# Side-chain swaps in a nanobody against angiotensin-converting enzyme 2

The target was a sequence listed as angiotensin-converting enzyme 2 from Musa, possibly a single domain.

Target: MGESSSSASYIRTVQHLIEQCLLFRMSKEECMEALAKHADIKSVITSTVWKELEKENGEFFQAYMKEQEEKAMEVEAAQRMQKILTELASKDYDKEE

Starting nanobody, numbered sequentially: QVQLVESGGRLVQTGGSLRLSCAASGDTRLILYMGWFRQAPGKEREFVAAISTLSGRTYYADSVAGRFTISRDNAKNTVALQMNSLKPEDTAIYYCAAIKLTRPTGGEIYWGQGTQVTVSS

A model of the two together, with the target as the first chain:
């Protein structure tokens, strides 16, 4: 097999792994980190393949990114509430003493 | 909402060929995979083939690899399954499926109503 055939197979594998990350609603940055850590794929490779998929699939990624923004806003609000509840629990512990 | 409509199922002879088609309509924007499952009487539904809407990568169950070919028309949200060298064991209801990204995480599977394929001895 030539180097060109190997490179094409490698790119198809990276595409597949990105698509698995999309099933878990991962951001581009989360995907880059996960593939670097678990599959030993350089972040620049993941970023490049992501961008090419995005170019060819604009409507899909536009909808995906919009939902990612909405999810991030929901998570941020939940995190703020968790912090408030944790602070209240800490004060209640002090009073028990 | 996604609607999936299959067509093409019929009776064929062992060794014959058949082409199934499935059209997706509705909110198809976050469909990541389209594919086919089948269910024989008294058995669980089993995976047959799938194709990525993004990369076009295809996936096949071992039992059909080399005999079946899945393809997609990007302009029409249509997938097809070309089935060659059919065996009696391929007799089943064939369901089109789509995996659409949803909230929360993971995908949701949408199903068509199925099309009957019968392969006679």

All structures and outcomes here came from a predictive model, not measurement, and real binding may differ.

## 1. Leu30→Met/Ser55→Ala/Tyr59→Leu

In the starting nanobody, the first parent, CDR1's Leu30 rested against target Phe60, Ala63 and Tyr64. In CDR2, Ser55 touched target Gln15 and hydrogen-bonded to Glu19, while Tyr59 hydrogen-bonded to target His16.

The variant was a poorer predicted binder and could not be placed reliably. Removing two hydroxyls may have cost hydrogen bonds, but no single swap could be blamed.

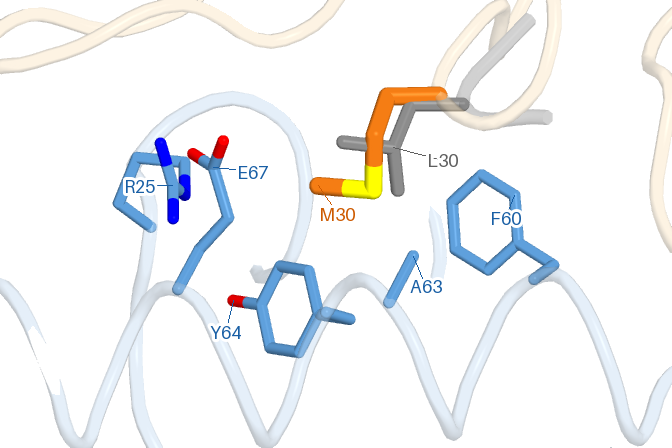
Leu30→Met near target Phe60, Ala63 and Tyr64, with the old side chain gray, the new one orange and target residues blue. Each close-up shows one of several predicted models, with close polar atoms joined by dashes; the discussion ignores those that don't recur across predictions.

## 2. Tyr33→Arg/Ser52→Tyr

Tyr33 in CDR1 and Ser52 in CDR2 both hydrogen-bonded to target Glu19, and Tyr33 also bonded to target Gln20.

Computed binding went down, with no dependable pose. Arginine can pair with glutamate in principle, but replacing both partners probably disrupted the geometry around Glu19.

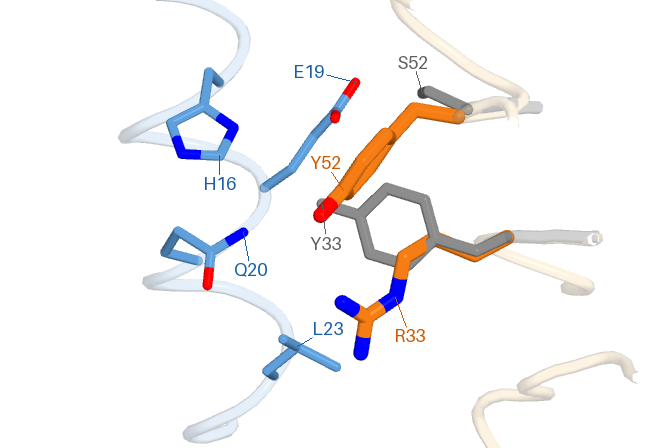
Tyr33→Arg/Ser52→Tyr overlaid on the parent's pose, near target Glu19 and Gln20.

## 3. Leu54→Asn

Leu54 in CDR2 lay against target Glu19, Asn57, Phe60 and Phe61.

This swap gave a poorer predicted binder whose position was uncertain. Asparagine is near leucine in size but polar, so the two phenylalanines likely lost a useful hydrophobic partner.

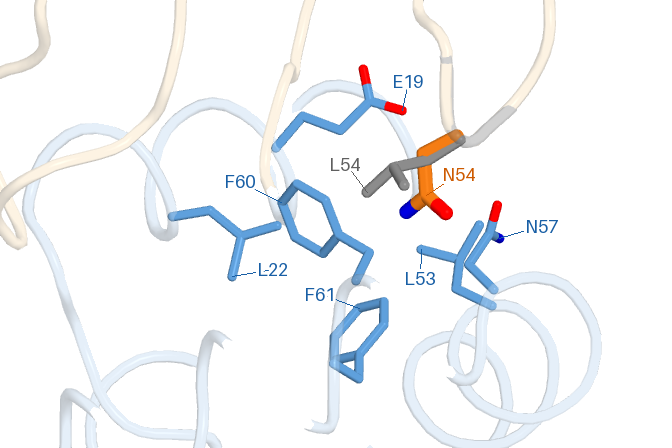
Leu54→Asn overlaid on the parent's pose, beside target Asn57, Phe60 and Phe61.

## 4. Thr105→Ile

Thr105 in CDR3 only grazed target Leu23 and Arg25.

Computed binding went up, and the variant became the parent. Ile105 merely brushed target Arg25, so the contacts did not explain the gain. Isoleucine keeps threonine's branching without its hydroxyl, which may have suited this partly nonpolar edge.

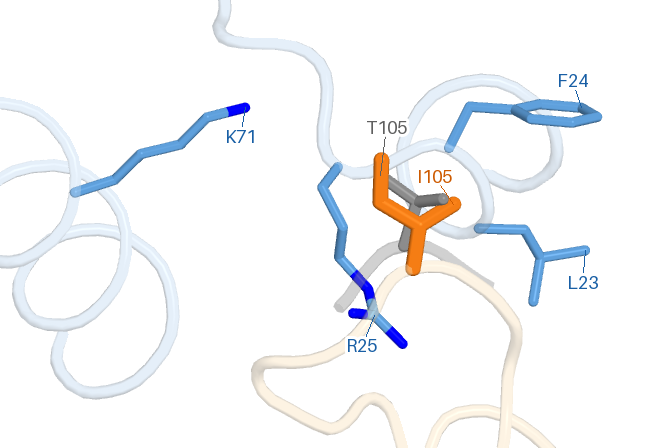
Thr105→Ile near target Leu23, Phe24 and Arg25.

## 5. Thr53→Ile/Ser55→Asp

In CDR2, Thr53 made slight contact with target Asn57, while Ser55 touched target Gln15 and hydrogen-bonded to Glu19.

The result was a much poorer predicted binder with no trustworthy placement. Aspartate beside the target's Glu19 could have been repelled, although the isoleucine may also have contributed.

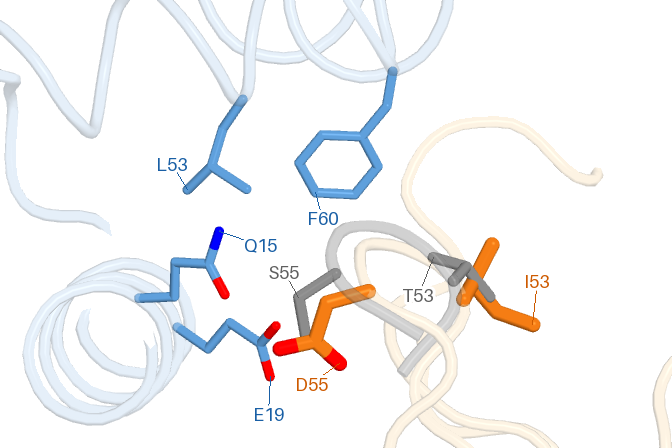
Thr53→Ile/Ser55→Asp near target Gln15 and Glu19.

## 6. Leu30→Arg

The parent's Leu30 covered target Phe60, Ala63 and Tyr64.

Computed binding fell sharply, and the model could not settle on a pose. A long, charged side chain was probably a poor substitute for leucine on this hydrophobic helix face.

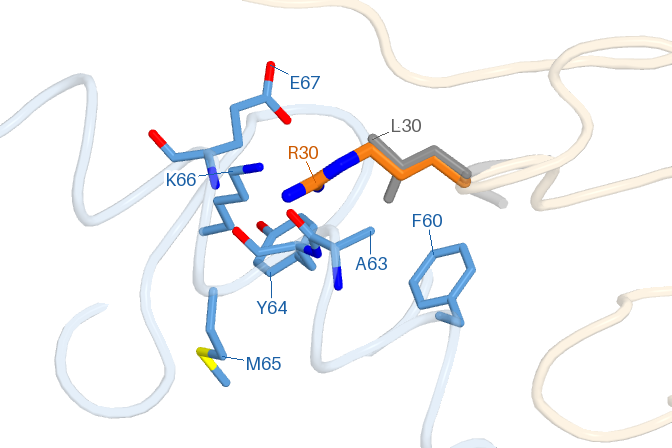
Leu30→Arg overlaid on the parent's pose, by target Phe60, Ala63 and Tyr64.

## 7. Pro104→Asp/Gly107→Ala

Both positions lay in CDR3. Pro104 skimmed target Arg25, and Gly107 had no consistent target contact.

Together the swaps made a better predicted binder, and both were carried forward. Asp104 formed a salt bridge with target Lys71, while Ala107 lightly touched target Leu23. The charge pair may have helped, as may alanine's restriction of loop flexibility, but neither swap was tested alone.

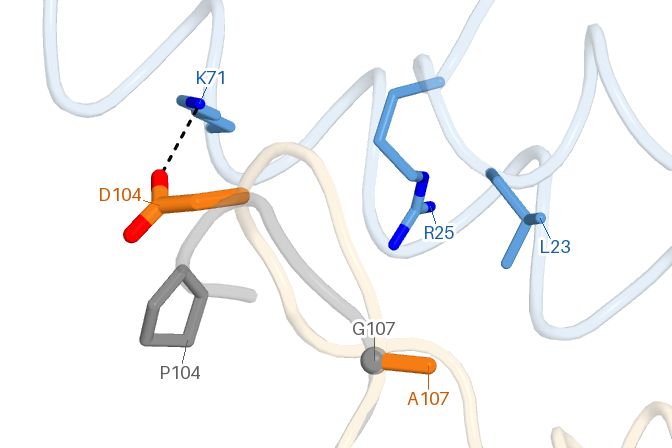
Pro104→Asp/Gly107→Ala with target Leu23, Arg25 and Lys71.

## 8. Ser55→Tyr

Ser55 still sat against target Gln15 and hydrogen-bonded to Glu19.

Computed binding dropped steeply, leaving no reliable pose. Tyrosine retains a hydroxyl but holds it at the end of a large ring, which probably could not fit so close to the target helix.

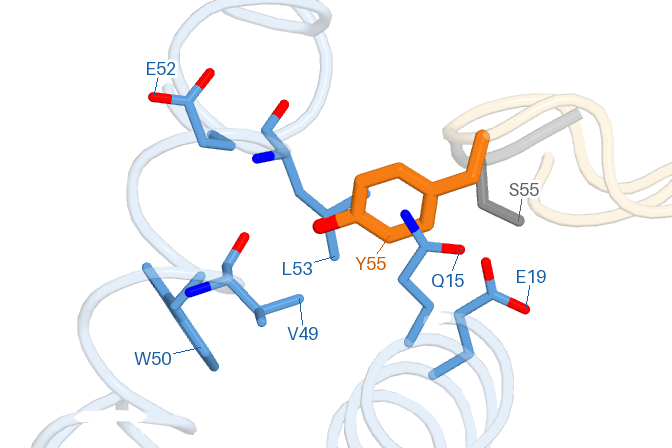
Ser55→Tyr overlaid on the parent's pose, near target Gln15, Glu19 and Leu53.

## 9. Ser55→Thr/Lys100→Arg

Ser55 contacted target Gln15 and Glu19, whereas Lys100 in CDR3 had no regular partner on the target.

This variant was a poorer predicted binder. Arg100 gained a salt bridge with target Glu67, but Thr55 kept only the Gln15 contact. Elsewhere, binder Leu32 lost its packing with target Glu19, Tyr33 its hydrogen bond to target Gln20, and Arg57 its bond to the target's Arg12 backbone. Either swap may have shifted the nanobody enough to outweigh the new charge pair.

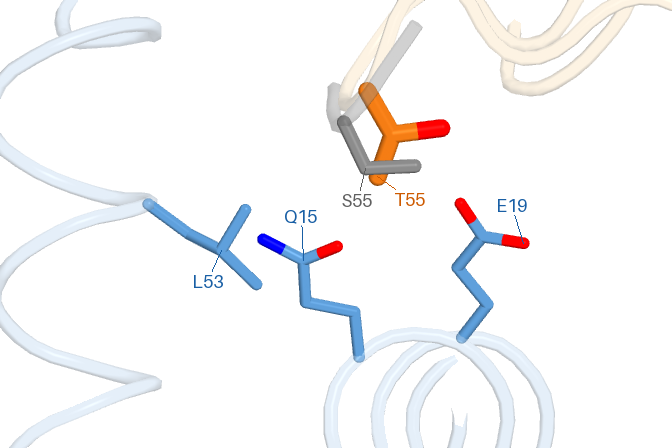
Ser55→Thr beside target Gln15 and Glu19.

## 10. Arg57→Thr

The nanobody's Arg57, in CDR2, hydrogen-bonded to the backbone of target Arg12 and leaned on target His16.

Computed binding was essentially unchanged, and the parent stayed. Thr57 only grazed target Arg12 and Gln15, and binder Leu32 lost its packing with target Phe60. The arginine's contacts therefore seemed dispensable.

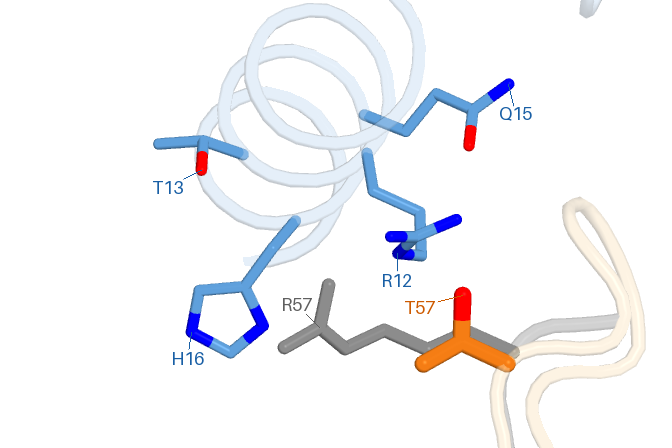
Arg57→Thr near target Arg12, Gln15 and His16.

## 11. Met34→Arg/Arg57→Thr/Leu101→Met

Met34 in CDR1 made no lasting target contact, and Arg57 reached target Arg12 and His16. Leu101 in CDR3 nestled among target Leu22, Leu23, Phe60 and Tyr64.

Computed binding went up, and all three swaps entered the parent. Met101 kept leucine's partners and added target Arg25, while Arg34 made no steady contact and Thr57 again touched only lightly. Flexible methionine may have filled the hydrophobic site better. Arg57→Thr had been neutral alone, but an indirect effect of Arg34 remained possible.

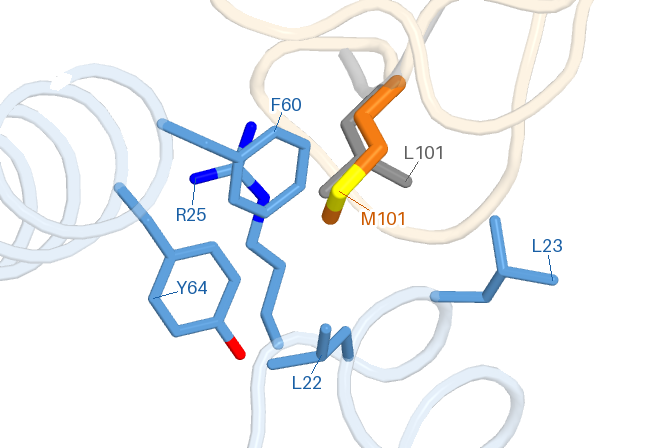
Leu101→Met among target Leu22, Leu23, Arg25, Phe60 and Tyr64.

## 12. Tyr33→Ala

Tyr33 now both hydrogen-bonded to target Glu19 and packed against it.

With alanine there, the nanobody was a far poorer predicted binder and lacked a convincing pose. A methyl group replaces neither the ring nor the hydroxyl, so the loss could have reflected packing, hydrogen bonding or both.

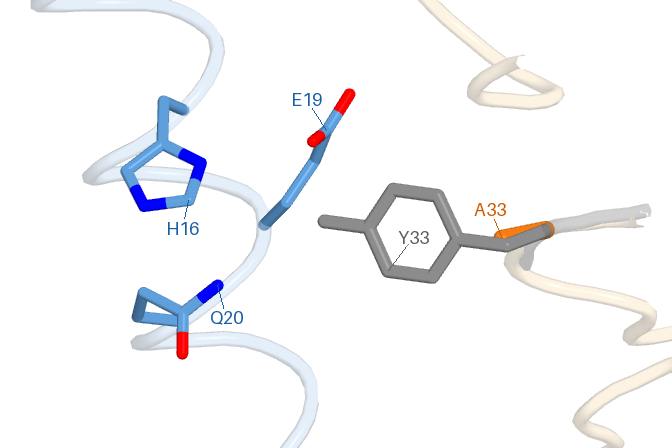
Tyr33→Ala overlaid on the parent's pose, near target His16, Glu19 and Gln20.

## 13. Leu32→Trp/Thr102→Ser

Leu32 in CDR1 fitted against target Glu19, Leu23 and Phe60. Thr102 in CDR3 hydrogen-bonded through its backbone to target Arg25.

Computed binding went down substantially, and the placement was unreliable. Serine could in principle keep a backbone bond, making crowding by tryptophan the likelier cause, though the swaps were not separated.

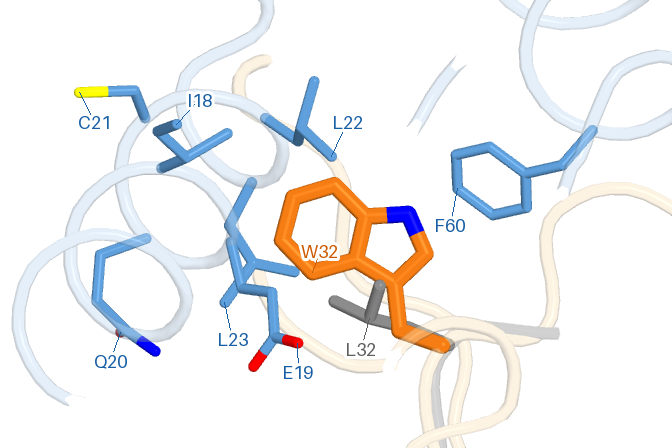
Leu32→Trp overlaid on the parent's pose, against target Glu19, Leu23 and Phe60.

## 14. Leu30→Ile

In the current parent, Leu30 touched target Glu67 as well as Phe60, Ala63 and Tyr64.

The swap produced a much poorer predicted binder with no well-defined pose. Isoleucine is equally large and similarly hydrophobic but branches nearer the backbone, which suggested that shape mattered here too.

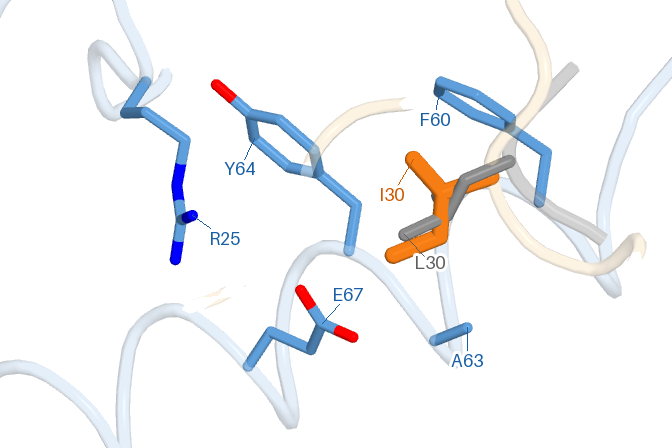
Leu30→Ile beside target Phe60, Ala63, Tyr64 and Glu67.

## 15. Ser52→Tyr

Ser52 supplied one of the nanobody's hydrogen bonds to target Glu19.

Computed binding fell a long way, and no dependable pose emerged. Unlike variant 2, this one retained Tyr33, so the swap at position 52 was damaging by itself. The site probably had room for a short donor but not an aromatic ring.

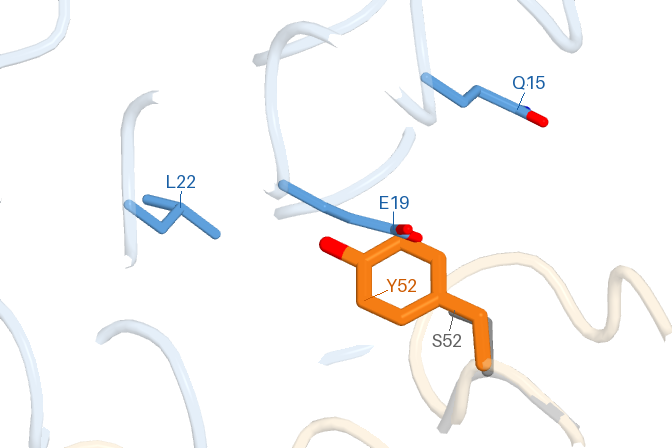
Ser52→Tyr overlaid on the parent's pose, near target Gln15, Glu19 and Leu22.

## 16. Leu30→Glu/Ser55→Thr/Thr57→Ile

Leu30 lay on target Phe60, Ala63, Tyr64 and Glu67. Ser55 now only packed against target Gln15, and Thr57 brushed target Arg12 and Gln15.

A far poorer predicted binder resulted, with an uncertain position on the target. Charge on the hydrophobic patch was one plausible cause and extra bulk in CDR2 another.

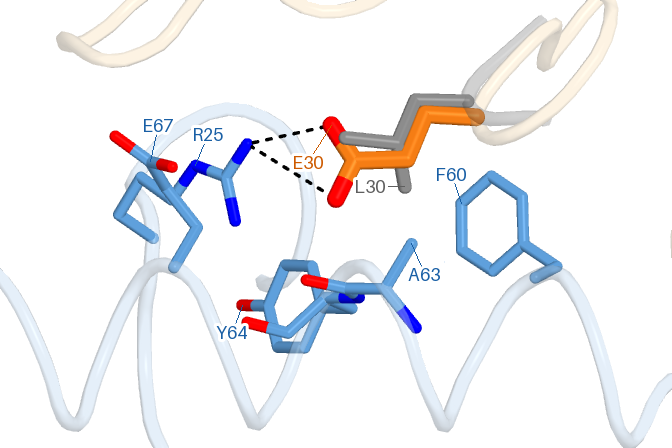
Leu30→Glu near target Arg25, Phe60 and Tyr64.

## 17. Leu30→Glu

This time only Leu30 changed, at its site on target Phe60, Ala63, Tyr64 and Glu67.

Computed binding went down sharply. Glu30 nevertheless formed a salt bridge with target Arg25, packed against Phe60 and Ala63, and hydrogen-bonded to the Tyr64 backbone. Binder Arg103 also gained a salt bridge with target Glu67. These additions apparently could not repay the loss of leucine's fit and the cost of stripping water from a carboxylate. This swap alone could have accounted for variant 16.

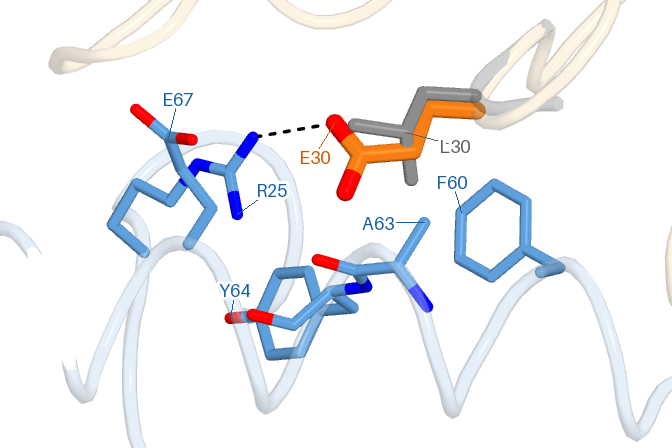
Leu30→Glu with target Arg25, Phe60, Ala63, Tyr64 and Glu67.

## 18. Leu30→Phe/Ser52→Pro/Ile105→Thr

Leu30 occupied the patch around target Phe60, Ser52 hydrogen-bonded to target Glu19, and Ile105 by now packed against target Phe24.

The combination was a much poorer predicted binder that could not be positioned with confidence. Each swap was a plausible contributor: phenylalanine added bulk, proline removed a hydrogen-bond donor, and threonine reversed an earlier gain.

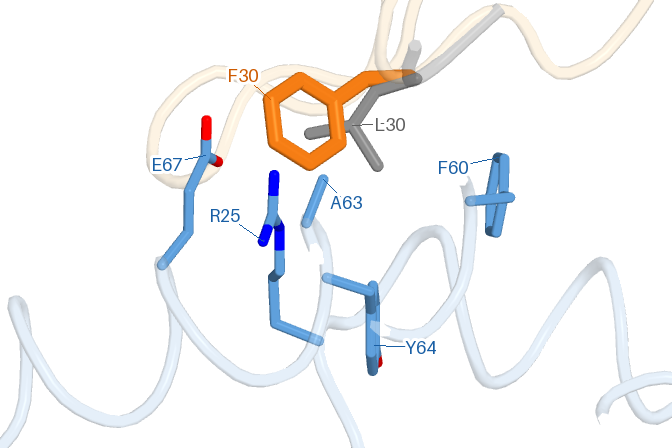
Leu30→Phe overlaid on the parent's pose, near target Phe60, Ala63 and Tyr64.

## 19. Arg103→Glu/Gly106→Ile

In CDR3, Arg103 formed salt bridges with target Glu70 and Glu74, and met target Lys71 through packing and a backbone hydrogen bond. Gly106 shared a backbone-to-backbone hydrogen bond with target Leu23.

Computed binding plunged, and the pose became unreliable. The charge reversal likely turned attraction into repulsion, while isoleucine may have obstructed the close backbone approach. Their effects could not be separated.

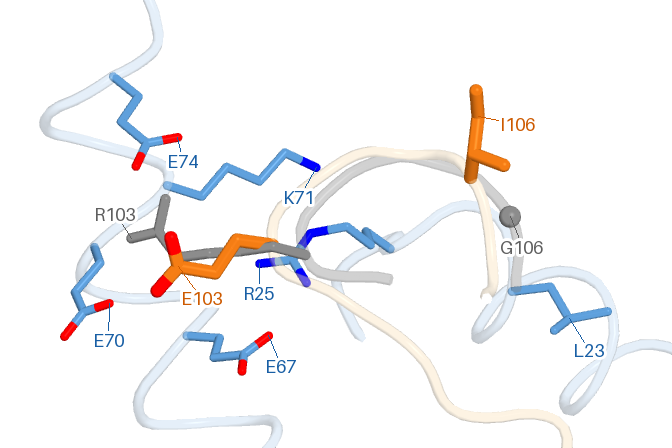
Arg103→Glu/Gly106→Ile near target Leu23, Glu70, Lys71 and Glu74.

## The best design and what the target wanted

Variant 11 was the best overall, carrying Met34→Arg/Arg57→Thr/Leu101→Met/Pro104→Asp/Thr105→Ile/Gly107→Ala. It was a far better predicted binder than the start, although its interface was modelled with only moderate confidence.

Final nanobody: QVQLVESGGRLVQTGGSLRLSCAASGDTRLILYRGWFRQAPGKEREFVAAISTLSGTTYYADSVAGRFTISRDNAKNTVALQMNSLKPEDTAIYYCAAIKMTRDIGAEIYWGQGTQVTVSS

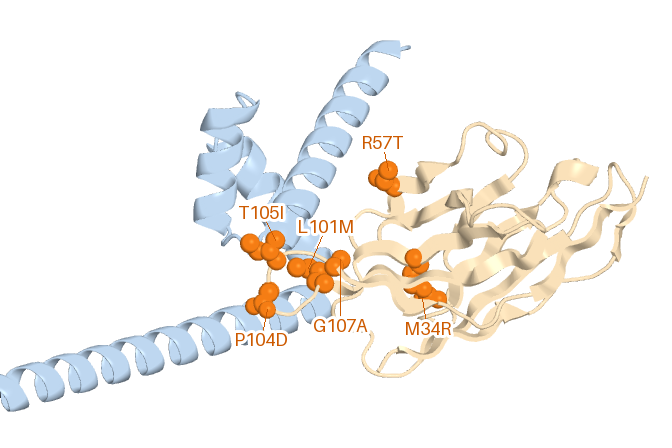
The final complex, with the target pale blue, the nanobody pale orange and side chains differing from the start as orange spheres.

The predictions favored well-fitted hydrophobic side chains over target Leu22, Leu23, Phe60, Phe61 and Tyr64. Binder Leu30, Leu32, Leu54 and Met101 covered this surface, with Ile105 on neighboring target Phe24. Position 30 looked especially selective, since even isoleucine sharply lowered computed binding.

Around target Glu19 and Gln15, the predictions favored keeping binder Tyr33 and Ser52 as hydrogen-bond donors and a small serine at 55. In CDR3, they supported a positive Arg103 facing target Glu70 and Glu74, alongside backbone bonds from binder Thr102 and Gly106 to target Arg25 and Leu23. Every accepted variant included a CDR3 swap, while binder position 57 tolerated losing its arginine.

They argued against charged or polar replacements at binder positions 30 and 54, aromatic bulk at 52 and 55, and trimming Tyr33. A new salt bridge did not guarantee better computed binding when it came at the expense of the existing fit.